Designing a minibinder against a bacterial TetR family regulator

The starting design is a three-helix binder of 76 residues, aimed at a bacterial regulatory protein of the TetR family. Every structure and binding effect described here is computed, not measured.

Target: MIKIDTFDTMQIKKSFTTLKGQERVKQILKNAEIVFLTKGYSGFSMRGVAAQSNISLSTLQHYFQNKDSLLKALLDKLIFDYIQRIEILINLNANEPPLHRFMNIITNIIYEIEQPVITHTFKEVFSISDHLPYVYDSLSMIQKYNFELIYKIILPIHNKISSEEYKERAIIIITQLNGYLVQYSNKNTDECYRQFLRNILLKNISRLVSEP

Starting binder: MSEELREEFEEVRRELEERAKENPENEGFYRFFLEYLERRYEEAESNGGDDDEVRRLIEFILGFESFAKLFSLARR

Predicted starting complex, target first:
């Protein structure tokens, strides 16, 4: 049985914000995302988001008092979108044999890495994280989530590797996926080279989870 | 921090904890949101912070579309 959670039930009981206000916040954040992805952190401004949204600066400030509060809300949305996509992937593979499940999940994570929204977001968030403690803390939480996830799905593959060795392999797998993201985000990278990288990455990850 | 917001935080917190227990395959998902919300709440409470940021975060969590519908459509 697919594990299904319905936030709709909670929302019916707990909605305190008008539907019109919620819709305006969604639209503002969608436009803020466009500005962030096209102009980066350095080009991200209240005036720019107001212009993108076709609203006055004062109207934007009614919902988000300043750039910091708007950026925090945008980053929250982007993080939650990421976590949701990963959980969808996990549930789609829940009934597969452990090795097949693991490799399917990894292959689809690599596909997600290759999406422009992911590569552009990672570059900007990583670049600013050392200067904005909130961003740094959020990245640390995502890294913890990713490790626990990979470790959980690697562990049942077979019992000839100790749990401690699997922890080490999960760390290396995550490190390699991050390295792939960095290489893939280089816009001058040749497509043949990208395919070569993907192939050797998948080969090495398969060996890391299959071999003693 | 308003009493109404504190009560709403505790209710959402309990719901996330219950869903984590009931959904082992999705435990990491619910615990991530729980830790994320708790950290933001503690920051706001300690610094006399902006209730609107916490309220907005709660609304994001509560406003997620049904996982049943998304999982049935099989999107990646």

The binder's second and third helices do most of the packing. Its Phe32, Phe33, Tyr36 and Phe60 gather around the target's Phe80, in a hydrophobic patch that includes Ile79, Ile83 and Met141. Nearby, binder Tyr36 and Arg40 make polar contacts with target Asp76. Each round tests replacements on the incumbent, the best design so far.

Binder Phe29, in the second helix, lies against target Ile83, Gln84 and Glu87. True or false: the F29V variant is predicted to bind less tightly than the starting design?

False; it is predicted to bind more tightly and becomes the incumbent. Valine keeps only the packing against Glu87, but the binder shifts, bringing its Phe64 onto target Ile83. The smaller side chain may let the helices settle better.

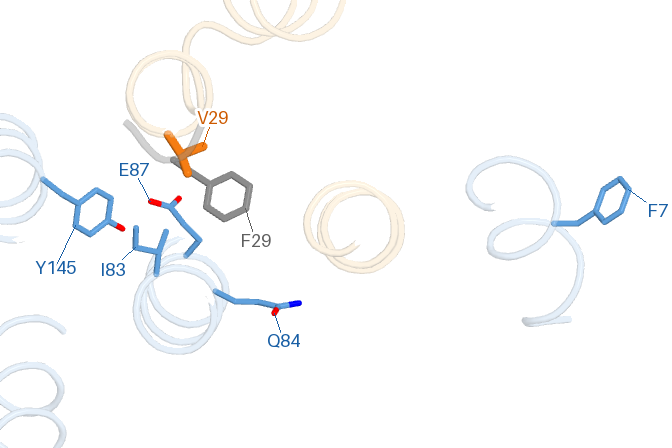
F29V near target Ile83, Gln84 and Glu87, with the old side chain gray, the new one orange and target residues blue. Only one of the repeated predictions is pictured each time, with dashes for its possible hydrogen bonds; a bond that most other predictions lack is treated as absent in the text.

In the third helix, binder Glu59 hydrogen-bonds to target Thr17, and Phe60 rests on target Leu29, Asp76 and Phe80. Are E59L and F60W together expected to increase affinity?

No; a large decrease is expected, and no reliable pose emerges. Losing the hydrogen bond or crowding the patch with tryptophan could each be responsible.

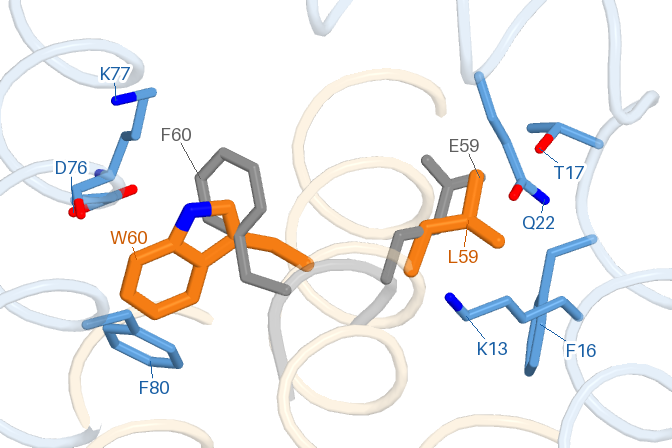
E59L and F60W near target Thr17, Asp76 and Phe80.

Binder Arg55, in the third helix, has no lasting contact with the target. Does R55W weaken or strengthen the modelled association?

It does neither, so the incumbent stays. Tryptophan reaches target Phe16 while binder Ile58 loses it, so one contact may simply substitute for another.

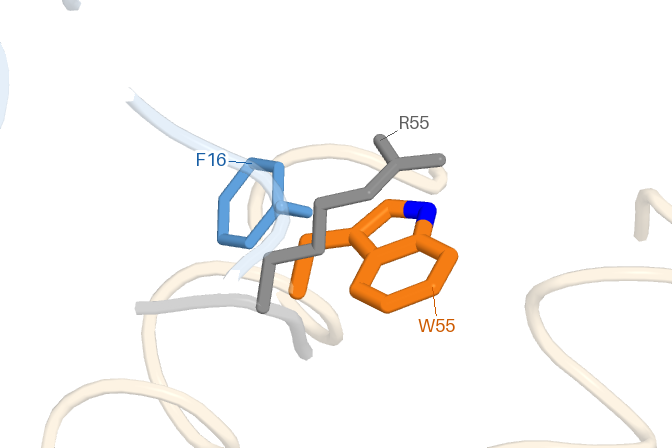
R55W beside target Phe16.

Binder Val29 touches target Glu87, and Leu62, in the third helix, touches target Ile12. Which is predicted to bind more strongly, the incumbent or a variant with V29H and L62Q?

The incumbent, by far; the variant has no dependable pose. Both replacements put polar groups where hydrocarbon was packing, though their effects cannot be separated.

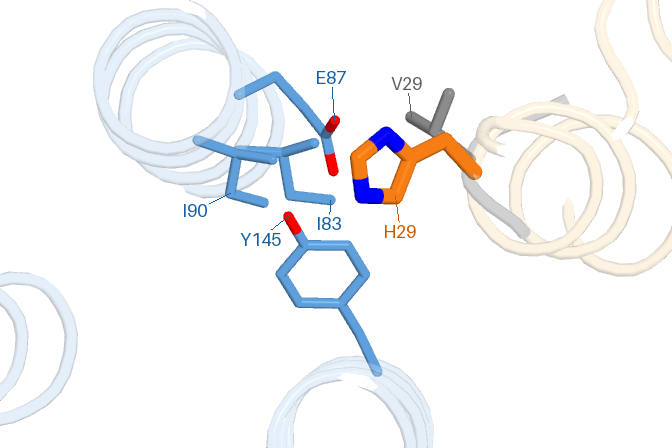
V29H near target Ile83, Glu87 and Tyr145.

Binder Arg56, in the third helix, hydrogen-bonds to the backbone of target Tyr63 and leans on target Phe64. What would you expect from R56M?

Expect much weaker binding. The binder is modelled in a different pose, with methionine against target Phe196, Leu197 and Ile200. Methionine's side chain cannot donate the hydrogen bond, which probably helps locate this helix.

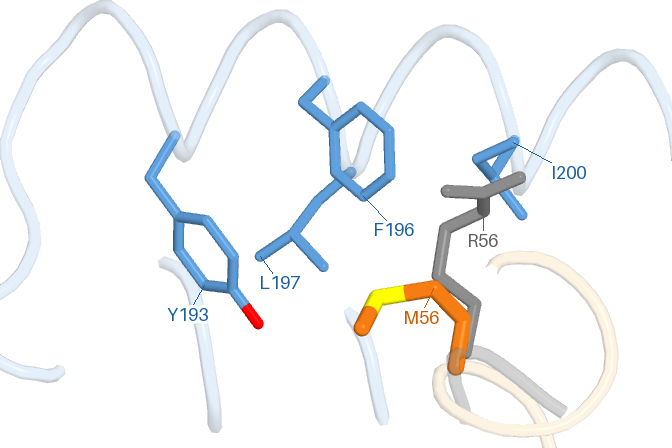
R56M with target Phe196, Leu197 and Ile200.

Binder Ile61, in the third helix, sits against target Phe80. True or false: the I61W variant is predicted to bind less tightly than the incumbent?

True, and by a wide margin. Tryptophan only grazes Phe80, and as the pose shifts, binder Leu57 loses that ring too. The site seems too cramped for an indole.

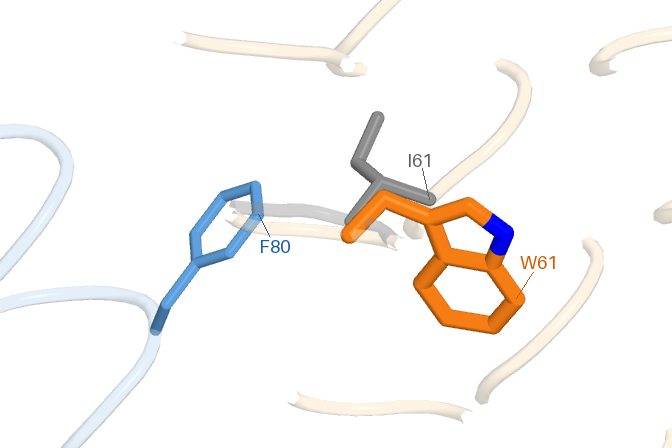
I61W beside target Phe80.

Binder Arg39, in the second helix, now packs against target Met141. Is R39Y expected to increase affinity?

Yes, an increase is expected, and R39Y joins F29V in the incumbent. Tyrosine keeps the Met141 contact while also packing against and hydrogen-bonding to target Asp137, and a shift in pose brings binder Phe32 onto target Ile142. A ring tipped with a hydroxyl appears to suit this partly greasy, partly acidic surface.

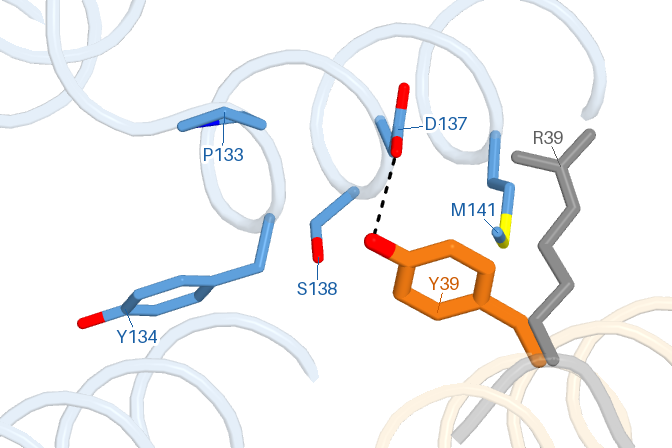
R39Y near target Tyr134, Asp137 and Met141.

Binder Tyr39 now engages target Asp137 and Met141, while binder Phe64, in the third helix, lies on target Gln84 and Glu87. Do Y39E and F64M together weaken or strengthen the modelled association?

They weaken it greatly. In a different pose, the glutamate pairs with target Lys144 and the methionine meets target Phe80. Repulsion from Asp137 is plausible, but so is the loss of either aromatic ring.

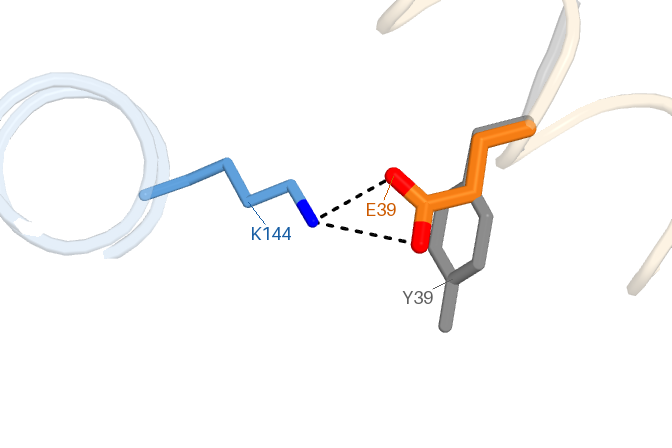
Y39E with target Lys144.

In this incumbent, binder Arg55 touches target Phe16, and Leu62 touches target Lys13. Which is predicted to bind more strongly, the incumbent or a variant with R55W and L62N?

The incumbent is far ahead, and the variant cannot be placed with confidence. Asparagine may pack less well than leucine, but the tryptophan could equally be the cause.

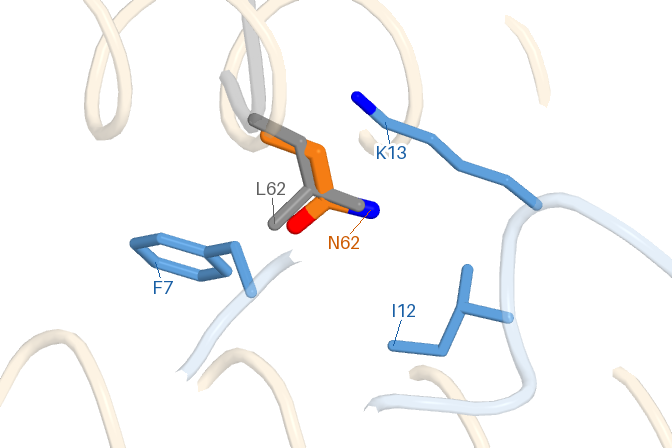
L62N near target Phe7, Ile12 and Lys13.

In the second helix, binder Gly28 just brushes target Tyr145, and Arg40 forms a salt bridge with target Asp76. What would you expect from G28T with R40S?

Expect far weaker binding. The modelled pose changes, with threonine against target Glu87 and serine making no persistent contact. The lost salt bridge, added bulk at position 28, or both could explain it.

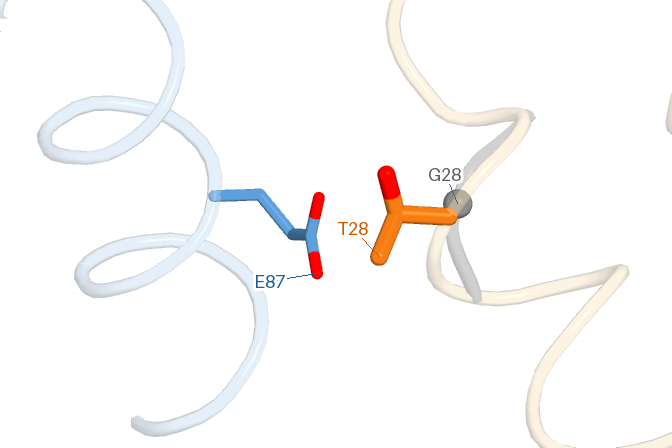
G28T with target Glu87.

Binder Arg55 still rests on target Phe16. True or false: R55W alone, on the incumbent that now carries Tyr39, is predicted to bind less tightly?

True, much less tightly. The binder adopts another pose, where tryptophan finds no steady partner. The contacts do not explain why a previously neutral replacement is costly here, but the result shows that the loss predicted with L62N need not come from the asparagine.

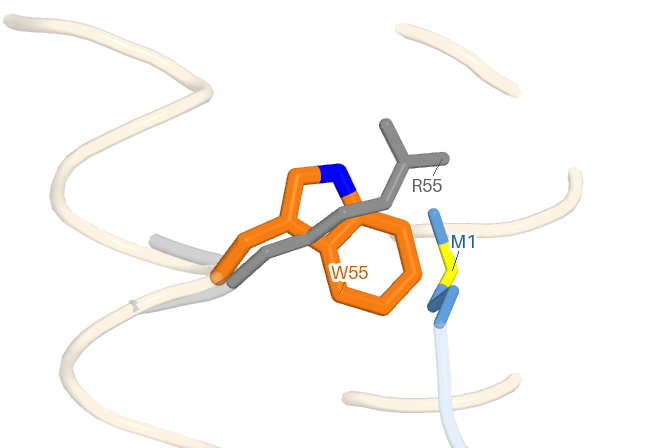
R55W with target Met1.

Binder Glu53, early in the third helix, hydrogen-bonds to target Ser69. Is E53K expected to increase affinity?

No; a large decrease is expected. The pose changes, and lysine holds no lasting contact. Its side chain cannot accept a hydrogen bond, and its charge may be unwelcome near target Lys72.

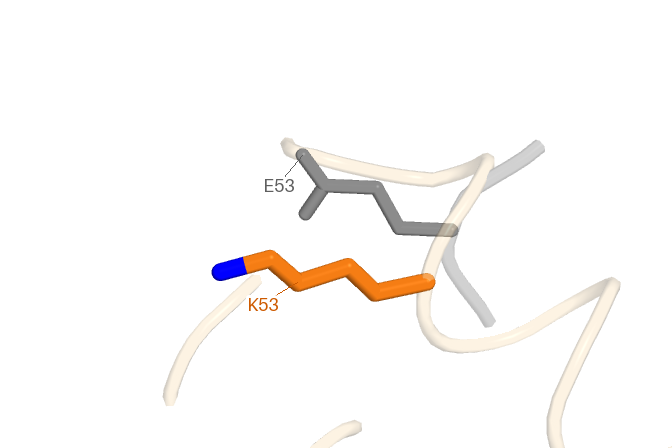
E53K, with no target residue close enough to draw.

Binder Glu53 retains its bond to target Ser69, and Phe60 contacts target Leu29, Asp76, Lys77 and Phe80. Do E53N and F60L together weaken or strengthen the modelled association?

They strengthen it, and both enter the incumbent. Asparagine hydrogen-bonds to the side chain and backbone of Ser69, while leucine keeps Asp76 and Phe80. The pose shifts, and binder Glu8 gains a salt bridge to target Lys14. Better hydrogen bonding or reduced bulk may help, but neither replacement is tested alone.

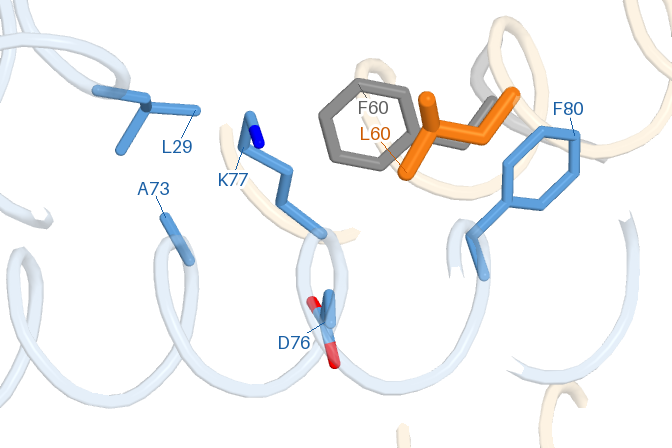
F60L near target Leu29, Asp76, Lys77 and Phe80.

Binder Ser2, in the loop at the start of the chain, makes no steady target contact. Which is predicted to bind more strongly, S2D or the incumbent?

Neither; they look equivalent, and serine stays. Aspartate also stays clear of the target, which probably explains the indifference.

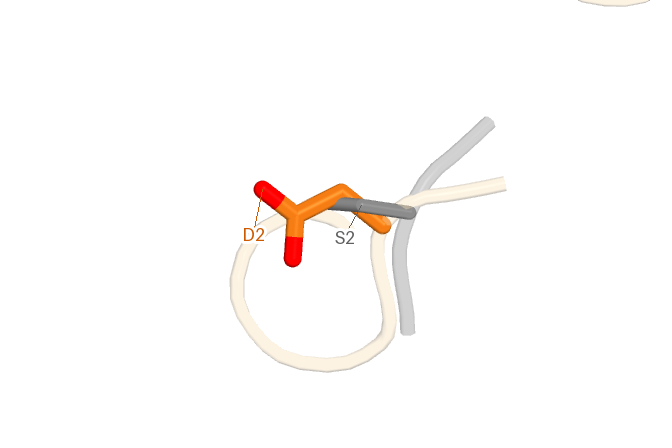
S2D, with no target residue close enough to draw.

Binder Phe71, late in the third helix, lies on target Asn91 and Leu92. What would you expect from F71L?

Expect roughly unchanged binding, so phenylalanine stays. Leucine packs against target Ile88 and Asn91, suggesting that either hydrophobic side chain serves at this edge.

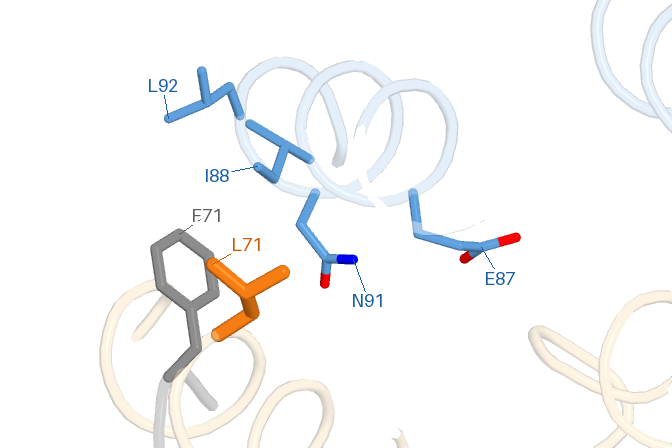
F71L near target Ile88, Asn91 and Leu92.

Binder Ser2 remains free of the target, and Arg55 now only skims target Lys14. True or false: S2D with R55W is predicted to bind less tightly than the incumbent?

False; predicted binding is roughly equal, and neither is kept. Aspartate finds no partner, and tryptophan reaches target Phe16, perhaps offset by loss of the salt bridge between binder Glu8 and target Lys14.

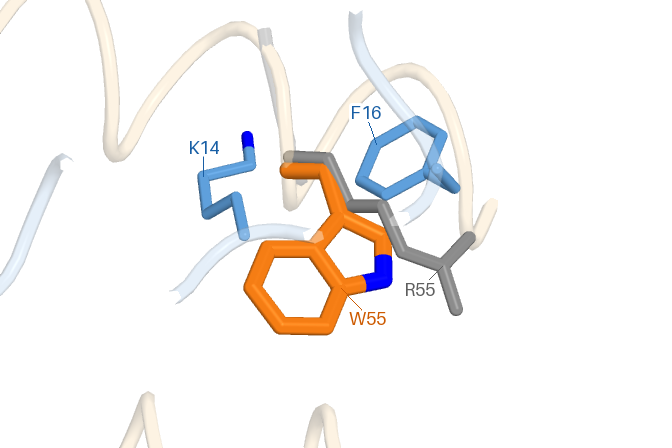
R55W near target Lys14 and Phe16.

Binder Asp50, in the loop before the third helix, lightly touches target Ser69 and Lys72. Is D50Y expected to increase affinity?

No; a large decrease is expected, with no trustworthy pose. Such light contacts hardly explain this, though aspartate may stabilize the start of the helix or complement Lys72.

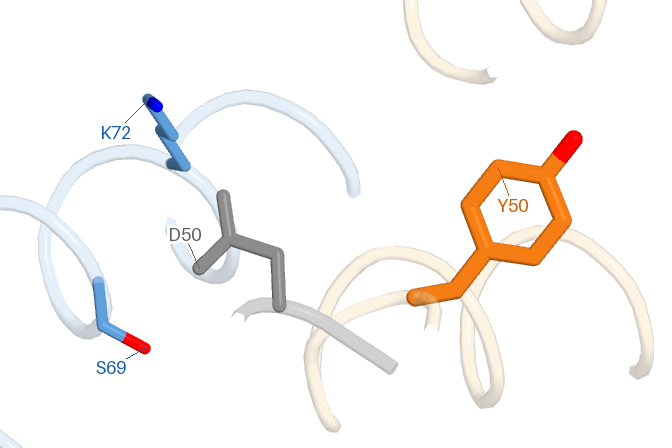
D50Y near target Ser69 and Lys72.

The best design overall carries F29V, R39Y, E53N and F60L. It has a confidently modelled interface and is predicted to bind far better than the start.

Final binder: MSEELREEFEEVRRELEERAKENPENEGVYRFFLEYLEYRYEEAESNGGDDDNVRRLIELILGFESFAKLFSLARR

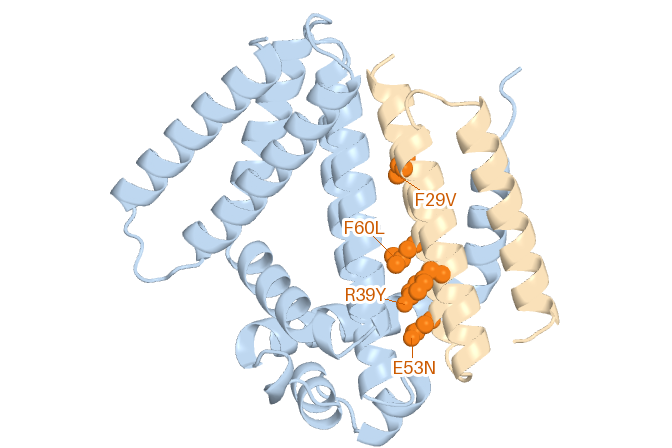
The final complex, with the target pale blue, the binder pale orange and side chains that differ from the start as orange spheres.

The predictions favor a hydrophobic center, with binder Phe32, Phe33, Tyr36, Leu60 and Phe64 covering the patch formed by target Ile79, Phe80, Ile83 and Met141. Moderate size seems to suit this region: valine over phenylalanine at binder position 29, isoleucine over tryptophan at 61, and leucine at 60 when paired with Asn53.

Around that center, they favor well-placed hydrogen bonds, from binder Tyr39 to target Asp137, Asn53 to target Ser69, and Arg56 to the backbone of target Tyr63. Binder Arg40, paired with target Asp76, and a nonpolar Leu62 also look worth keeping, although they are changed only in combinations.

The predictions argue against lysine at binder position 53, methionine at 56, tyrosine at 50 and tryptophan at 61. Tryptophan at 55 is neutral at best, while the replacements tried at 2 and 71 make little difference.